Reshaping a nanobody against a Cohnella DUF2508 protein

The surface we are looking at is formed by two helical stretches and a short piece of loop, and it mixes aromatic and aliphatic side chains with a few charges. It belongs to a DUF2508 family protein from Cohnella, possibly one domain of it, and the binder covering it is a nanobody of 118 residues.

Target: MNHERIAELRALEADCYGVCFYMLQEEKSALQAAQAALADLYRDGEFWRLQVQERERQLFRVAVSRALKQCGQ

Starting nanobody: QVKLEESGGGLVQAGGSLRLSCAASGRTDNIKIMGWFRQTPGKERELVAAIVLLDDSTHYADSVKGRFTISRDNAKSTVYLQMNSLKPEDTAVYYCAAYASLNSPTYWGPGTQVTVSS

Computed backbone of the complex, before any changes:
Amino acid sequence: MNHERIAELRALEADCYGVCFYMLQEEKSALQAAQAALADLYRDGEFWRLQVQERERQLFRVAVSRALKQCGQ
Amino acid sequence: QVKLEESGGGLVQAGGSLRLSCAASGRTDNIKIMGWFRQTPGKERELVAAIVLLDDSTHYADSVKGRFTISRDNAKSTVYLQMNSLKPEDTAVYYCAAYASLNSPTYWGPGTQVTVSS
Repeated sequence: MNHERIAELRALEADCYGVCFYMLQEEKSALQAAQAALADLYRDGEFWRLQVQERERQLFRVAVSRALKQCGQ
Repeated sequence: QVKLEESGGGLVQAGGSLRLSCAASGRTDNIKIMGWFRQTPGKERELVAAIVLLDDSTHYADSVKGRFTISRDNAKSTVYLQMNSLKPEDTAVYYCAAYASLNSPTYWGPGTQVTVSS
């Protein structure tokens, strides 16, 4: 059951990192933000009910939010 | 593939306003985020504002919240940065940048100078 969600998130990892790197322009902080975004998405019950195109929108919103939080450190 | 060109920079007194424009041309249908970065000499580029084209959500650096507004014109593939209540600390070269995917490079404009005099 959780194996499907984990596999889906691993397939989305590249997109999370790409967004976070765009925002932060630095690899270490981008990786930290991307990992936090993936954790948020894993726990988000609504994310798993979304259709594929809507998942992309939510992924971007969460990744951008985590990248901005990383800037505030 | 994608070309970005900024306009609207210049010299302005503190407290004044400027509006930057970024026109995107080429294969623009895959662009997912557009935004503005700025850079002062000897420092790294920093994010100023971004708009996610998938949902039009907007995001700002803390230093510009309440003063700057990012927006877009869907018909023209153009993004704007309205800069109000400008401070000398806002002096920088402002770059438009676009994100399409990890497998594409970030696309950058050549930059436009904004100078805020005290």

Numbering runs sequentially along each chain, without an antibody scheme. On the target, one stretch offers Ala14, Asp15, Gly18, Val19, Phe21, Tyr22 and Met23, followed by Gln25 in the loop. The other offers Glu56, Arg57, Phe60, Arg61, Val64 and Leu68. The nanobody meets them with its three CDR loops and some framework residues.

Every structure and binding effect here comes from computation, and none from measurement. Each trial makes substitutions in the current lead, the best design so far, and is compared with it. We begin from the starting nanobody.

Trial 1. With the starting design as the baseline, I33T/T106I sharply lowers predicted affinity. The binder's Ile33, in CDR1, lies against target Val19, Tyr22 and Phe60, whereas threonine keeps only Tyr22. In CDR3, Ile106 adds target Phe21 to the existing Tyr22 contact, while Leu102 leaves target Gly18. A smaller, polar residue at 33 probably suits this oily patch poorly, though the substitutions are not separated.

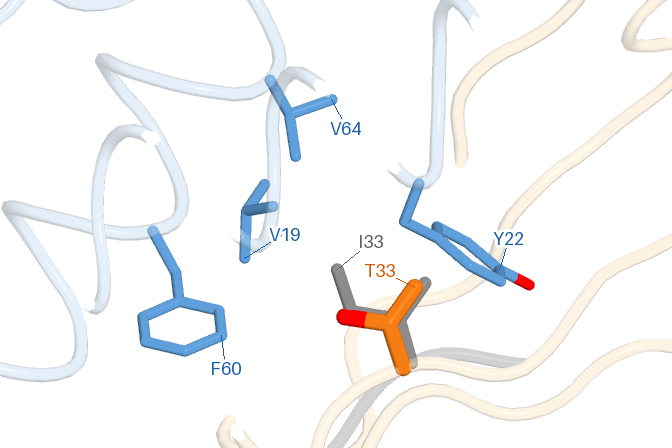
I33T beside target Val19, Tyr22, Phe60 and Val64, with the old side chain in gray, the new one in orange and the target's residues in blue. Dashes in these pictures mark polar contacts in a single prediction; a bond that most other predictions lack is treated as absent in the text.

Trial 2. The V52N variant shows poorer predicted binding. Valine in CDR2 rests on target Phe60, while asparagine only grazes Phe60 and Arg61. Over in CDR3, Tyr99 and the Leu102 backbone gain hydrogen bonds to target Asp15, and Leu102 loses target Gly18. The new bonds apparently do not repay the lost nonpolar contact, so we keep the starting design.

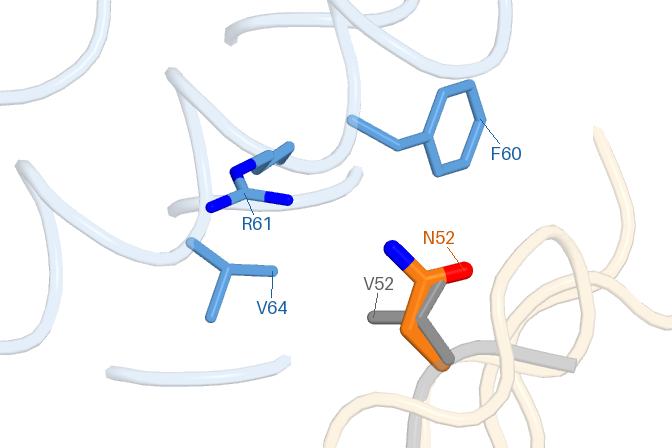
V52N with target Phe60, Arg61 and Val64.

Trial 3. Here K32D/L54W lowers predicted binding severely. The binder's Lys32 forms a salt bridge with target Glu56 and touches Phe60, and its Leu54 sits against target Glu56, Arg57 and Phe60. The variant cannot be placed reliably, so its contacts are unknown. Aspartate would put like charges face to face, and tryptophan may be too bulky.

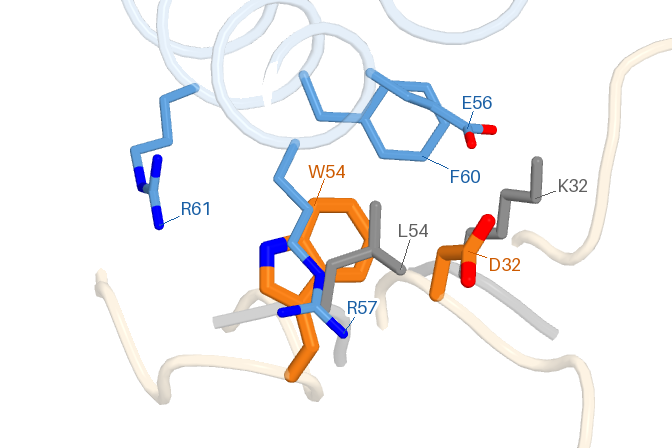
K32D/L54W with target Glu56, Arg57, Phe60 and Arg61.

Trial 4. Now, when it comes to Y99H/T106L, predicted binding gets much worse. Tyr99 in CDR3 spans both helical stretches, touching target Gly18, Val19, Tyr22 and Phe60, and Thr106 leans on target Tyr22. No dependable pose emerges. Histidine's smaller, more polar ring may fail to cover that span, but Leu106 could share the blame.

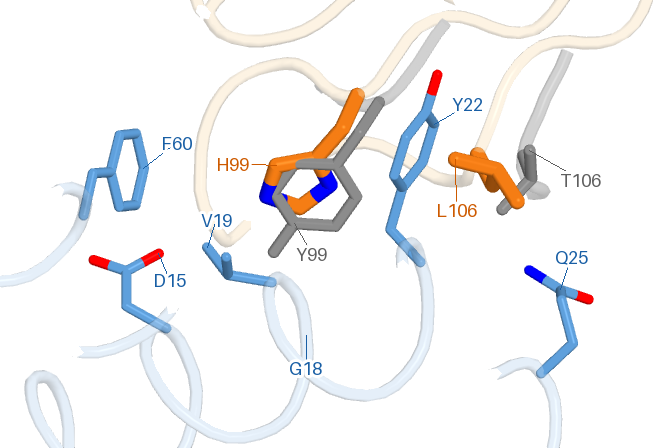
Y99H/T106L with target Asp15, Gly18, Val19, Tyr22, Gln25 and Phe60.

Trial 5. The A97V variant is predicted to bind the target far worse. Like alanine, valine at this CDR3 position touches target Tyr22 and hydrogen-bonds to it through the backbone. The losses lie elsewhere: the binder's Ile33 and Tyr99 both leave target Phe60, and Leu102 leaves target Gly18. I infer that the extra bulk in a tight spot shifts the surrounding interface.

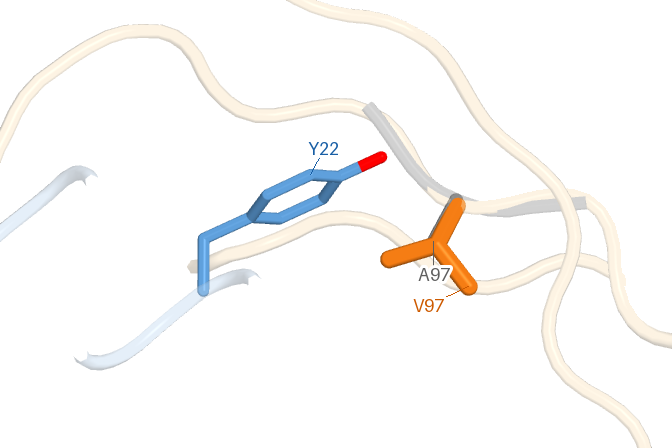
A97V with target Tyr22.

Trial 6. Following V52N/T58L, the modelled complex shows improved binding. Asn52 again gives up valine's firm contact, merely brushing target Phe60, Arg61 and Val64. Again Tyr99 and the Leu102 backbone bond to target Asp15, and Leu102 leaves Gly18. Since V52N alone was unfavorable, the difference points to Leu58 in CDR2. Yet neither threonine nor leucine there touches the target steadily, so the contacts leave the gain unexplained. Both substitutions enter the current lead.

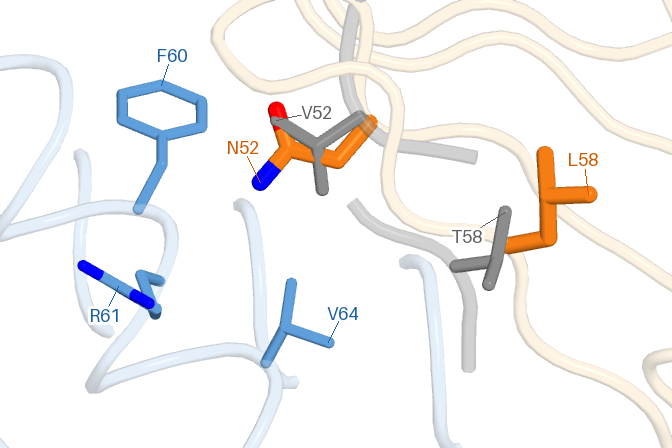
V52N/T58L with target Phe60, Arg61 and Val64.

Trial 7. With the current lead as the baseline, S104F keeps predicted affinity about level. Neither serine nor phenylalanine at this CDR3 position makes lasting contact with the target. A large hydrophobic ring has little to offer without a surface to cover, and Ser104 stays.

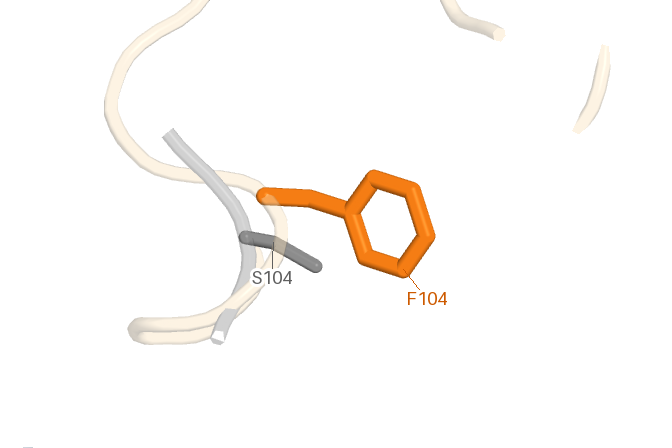
S104F, with no target residue close enough to be drawn.

Trial 8. The G35R/L54G variant shows much poorer predicted binding. The binder's Gly35, in CDR1, hydrogen-bonds through its backbone to target Tyr22. Its Leu54 covers target Glu56, Arg57 and Phe60, with a backbone bond to Arg57 in this lead. The variant's position is uncertain. Arginine plausibly crowds Tyr22, while glycine at 54 removes a side chain that filled space.

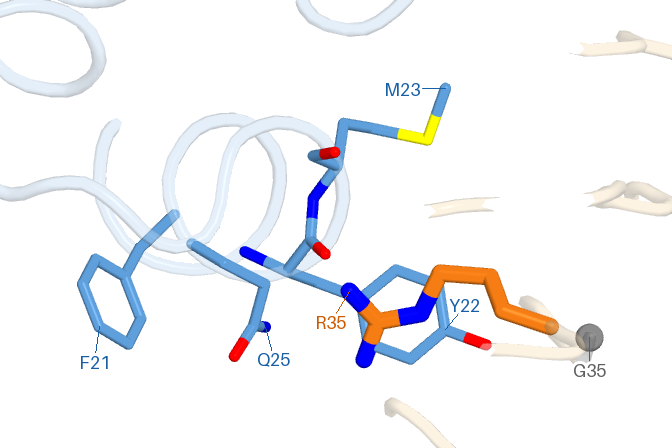
G35R, with the variant laid onto the earlier design's pose, beside target Phe21, Tyr22, Met23 and Gln25.

Trial 9. Here A98Y/Y99W lowers predicted binding steeply. In the current lead, Ala98 only skims target Tyr22, while Tyr99 combines its broad nonpolar contact with a hydrogen bond to target Asp15. The model finds no convincing arrangement for the variant. Enlarging adjacent CDR3 residues may overfill the site, and tryptophan also lacks tyrosine's hydroxyl.

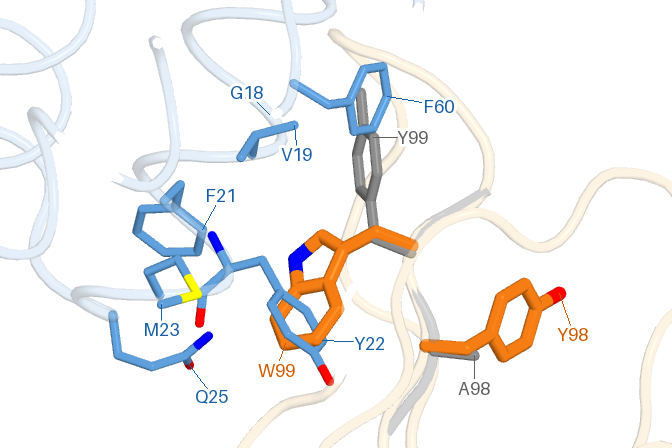
A98Y/Y99W, laid onto the earlier design's pose, with target Gly18, Val19, Phe21, Tyr22, Met23, Gln25 and Phe60.

Trial 10. Now, when it comes to G35P, predicted binding gets far worse. Proline touches target Tyr22 and Met23 but loses glycine's backbone bond to Tyr22. The binder's Ile33 and Phe37 gain target Met23, and Ile33 also reaches Val64, yet both leave Tyr22, and Ala97 loses its own bond to that residue. Proline has no backbone NH to donate and takes up more room, so it probably disrupts the whole cradle around this tyrosine.

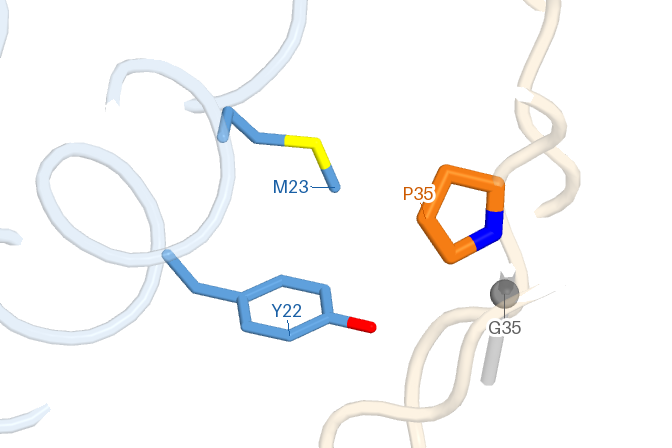
G35P with target Tyr22 and Met23.

Trial 11. The Y99V/T106G variant is expected to bind the target much worse. The binder's Tyr99 and Thr106 both press on target Tyr22, and Tyr99 also reaches Asp15 and Phe60. With no trustworthy pose, we can only reason from chemistry: valine is short and has no hydroxyl, glycine has no side chain, and together they likely leave Tyr22 poorly covered.

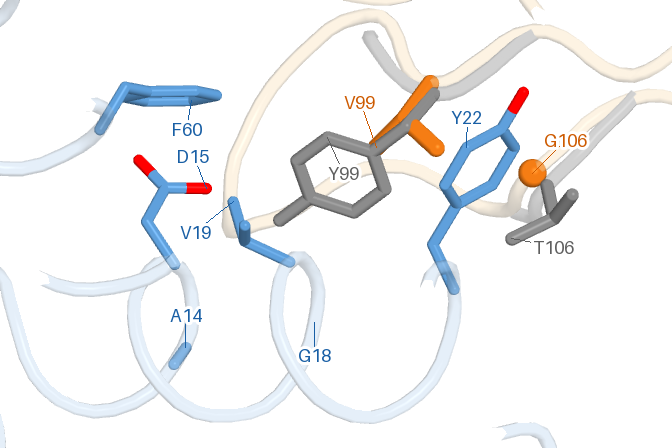
Y99V/T106G, laid onto the earlier design's pose, with target Ala14, Asp15, Gly18, Val19, Tyr22 and Phe60.

Trial 12. Following A98R/Y99I, the modelled complex shows severely impaired binding, and its geometry is unresolved. Isoleucine keeps binder position 99 hydrophobic, but offers neither a flat ring nor a side-chain bond to target Asp15. Arginine brings bulk and charge where Ala98 scarcely met target Tyr22. Either could be responsible.

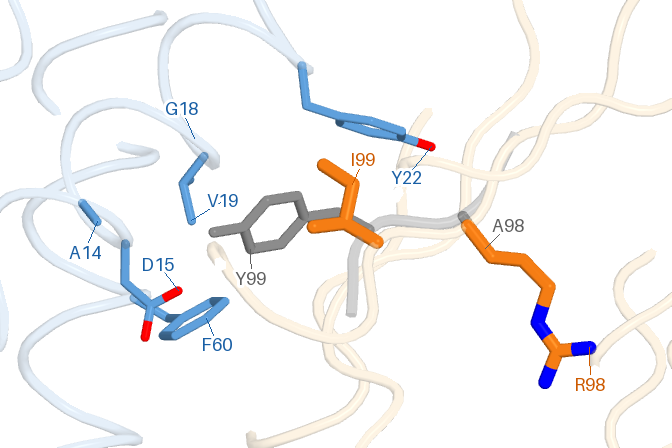
A98R/Y99I, laid onto the earlier design's pose, with target Ala14, Asp15, Gly18, Val19, Tyr22 and Phe60.

Trial 13. Against the current lead, K32F/N52M greatly lowers predicted affinity. The binder's Phe32 still touches target Phe60 but cannot make lysine's salt bridge to Glu56. Met52 settles on target Val64, which asparagine only brushed. Meanwhile Ile33 leaves target Phe60, Asp55 leaves target Arg57, and Leu102 loses its backbone bond to target Asp15. Added hydrophobicity seems a poor exchange for these interactions.

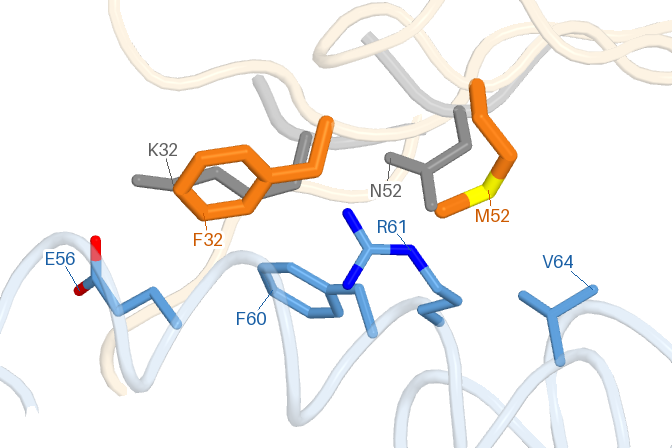
K32F/N52M with target Glu56, Phe60, Arg61 and Val64.

Trial 14. The D55Y/L102M variant shows far poorer predicted binding. Asp55 in CDR2 lies against target Arg57, a natural neighbor for a negative charge. Leu102 in CDR3 touches target Ala14 and bonds through its backbone to Asp15. The variant has no reliable placement. Removing the acid may matter, but the methionine's share is unknown.

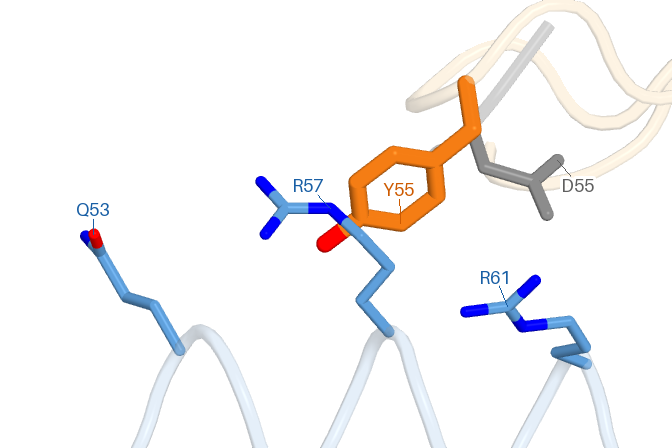
D55Y, with the variant laid onto the earlier design's pose, beside target Gln53, Arg57 and Arg61.

Trial 15. Here I33K/T106G lowers predicted binding drastically, and no credible pose is found. Lysine would bring a charge into the nonpolar patch of target Val19, Tyr22 and Phe60 that Ile33 covers, and burying an unpaired charge is costly. Glycine also removes the side chain with which binder position 106 meets Tyr22.

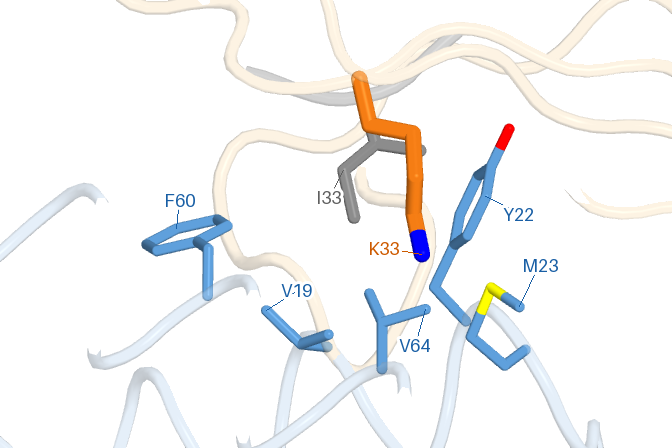
I33K, with the variant laid onto the earlier design's pose, beside target Val19, Tyr22, Met23, Phe60 and Val64.

Trial 16. Now, when it comes to L54A/D55N, predicted binding gets much worse. These CDR2 neighbors both contact target Arg57, with Leu54 also covering Glu56 and Phe60. Where the variant sits is unclear. Alanine trims away most of the leucine and asparagine neutralizes the acid, so the loop plausibly loses both fit and electrostatic attraction.

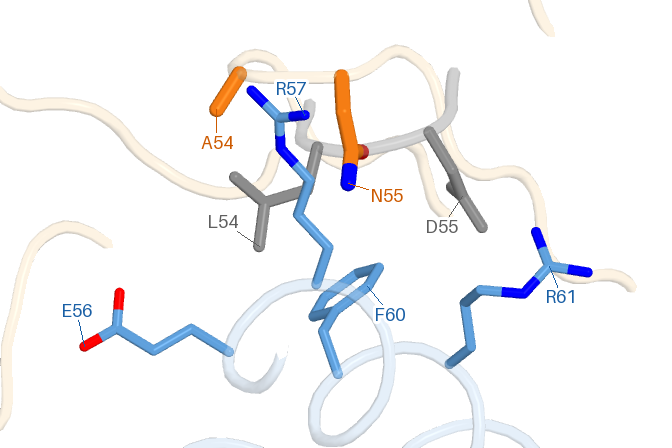
L54A/D55N with target Glu56, Arg57, Phe60 and Arg61.

Trial 17. The I33L/T106I variant is predicted to bind the target better. The binder's Leu33 keeps isoleucine's contacts with target Val19, Tyr22 and Phe60, and Ile106 extends from target Tyr22 to Phe21. Ile106 made that same extension in trial 1, which suggests that Thr33 was the trouble there. Neither substitution is tested alone, so they share the credit, and both join the current lead.

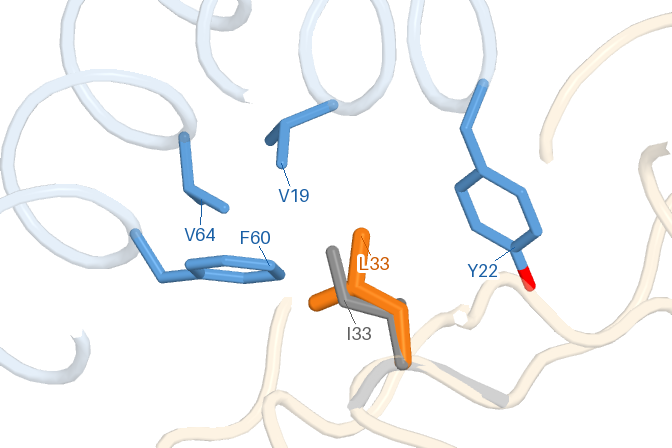
I33L with target Val19, Tyr22, Phe60 and Val64.

Trial 18. Following L102G, the modelled complex shows improved binding. In the current lead, Leu102 touches target Ala14. Glycine gives that up and makes a backbone hydrogen bond to target Asp15, one that leucine also made in some earlier designs. A smaller, more flexible residue may let CDR3 settle into that bond more easily. Gly102 is carried forward.

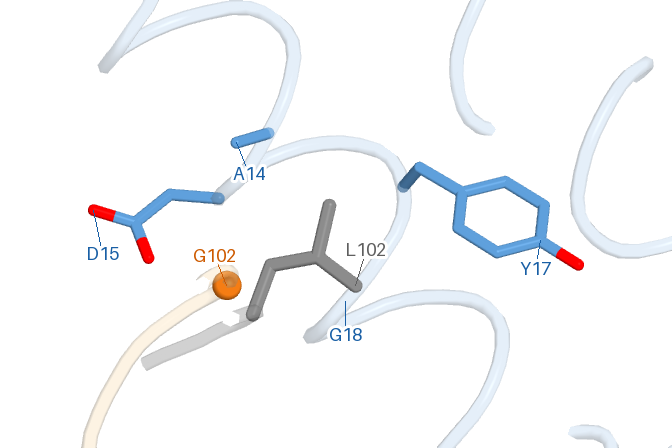
L102G with target Ala14, Asp15, Tyr17 and Gly18.

Trial 19. With the current lead as the baseline, N52I/Y99K sharply lowers predicted affinity. The binder's Ile52 gains firm contact with target Phe60 and Val64. Lys99, however, keeps only target Gly18 and Tyr22, losing Val19, Phe60 and the bond to Asp15. The binder's Leu33 also leaves Phe60, Asp55 leaves Arg57, and Lys32 sits less closely against Glu56. Losing the tyrosine ring is the likelier cause, though it is not isolated.

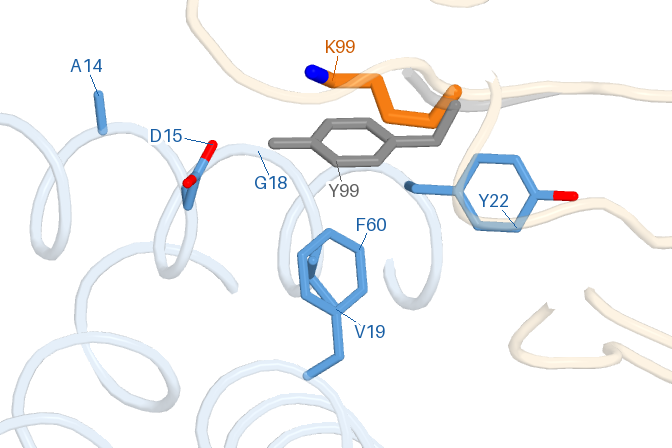
Y99K with target Ala14, Asp15, Gly18, Val19, Tyr22 and Phe60.

The best design overall is therefore the one from trial 18, carrying I33L/V52N/T58L/L102G/T106I. It is predicted to bind far better than the starting nanobody, and its interface is modelled with confidence.

Final nanobody: QVKLEESGGGLVQAGGSLRLSCAASGRTDNIKLMGWFRQTPGKERELVAAINLLDDSLHYADSVKGRFTISRDNAKSTVYLQMNSLKPEDTAVYYCAAYASGNSPIYWGPGTQVTVSS

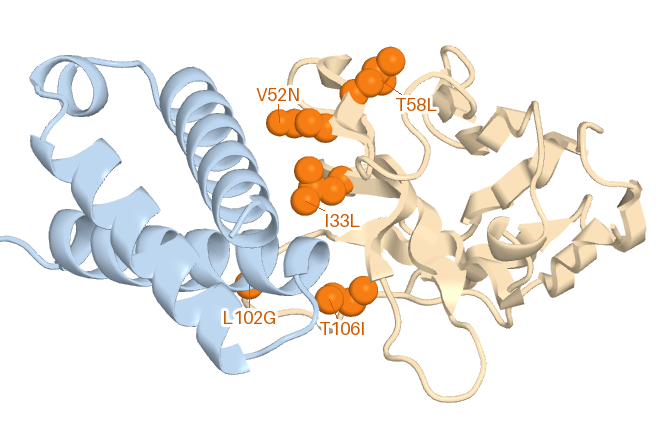
The whole final complex, with the target in pale blue, the binder in pale orange and the side chains that differ from the start as orange spheres.

So what does this target want? The predictions favor a close, nonpolar fit around its Tyr22 and Phe60. On the binder, that means leucine or isoleucine at 33 and tyrosine at 99, each bridging both rings, although Tyr99 is only ever replaced alongside another substitution. Small residues, Gly35 and Ala97, make backbone bonds to Tyr22, and Ile106 extends the cover to target Phe21. The binder's Phe37, Leu47, His59 and Trp108 complete the interface but are untested.

At the edges, the predictions favor binder Lys32 opposite target Glu56, Leu54 and Asp55 against target Arg57, and Tyr99 and the Gly102 backbone bonding to target Asp15. Asn52 is favored only in company with Leu58, for reasons the contacts do not reveal. They argue against added bulk at 35 or 97, polarity or charge at 33, and combinations that remove Tyr99 or strip away the charges at 32 and 55.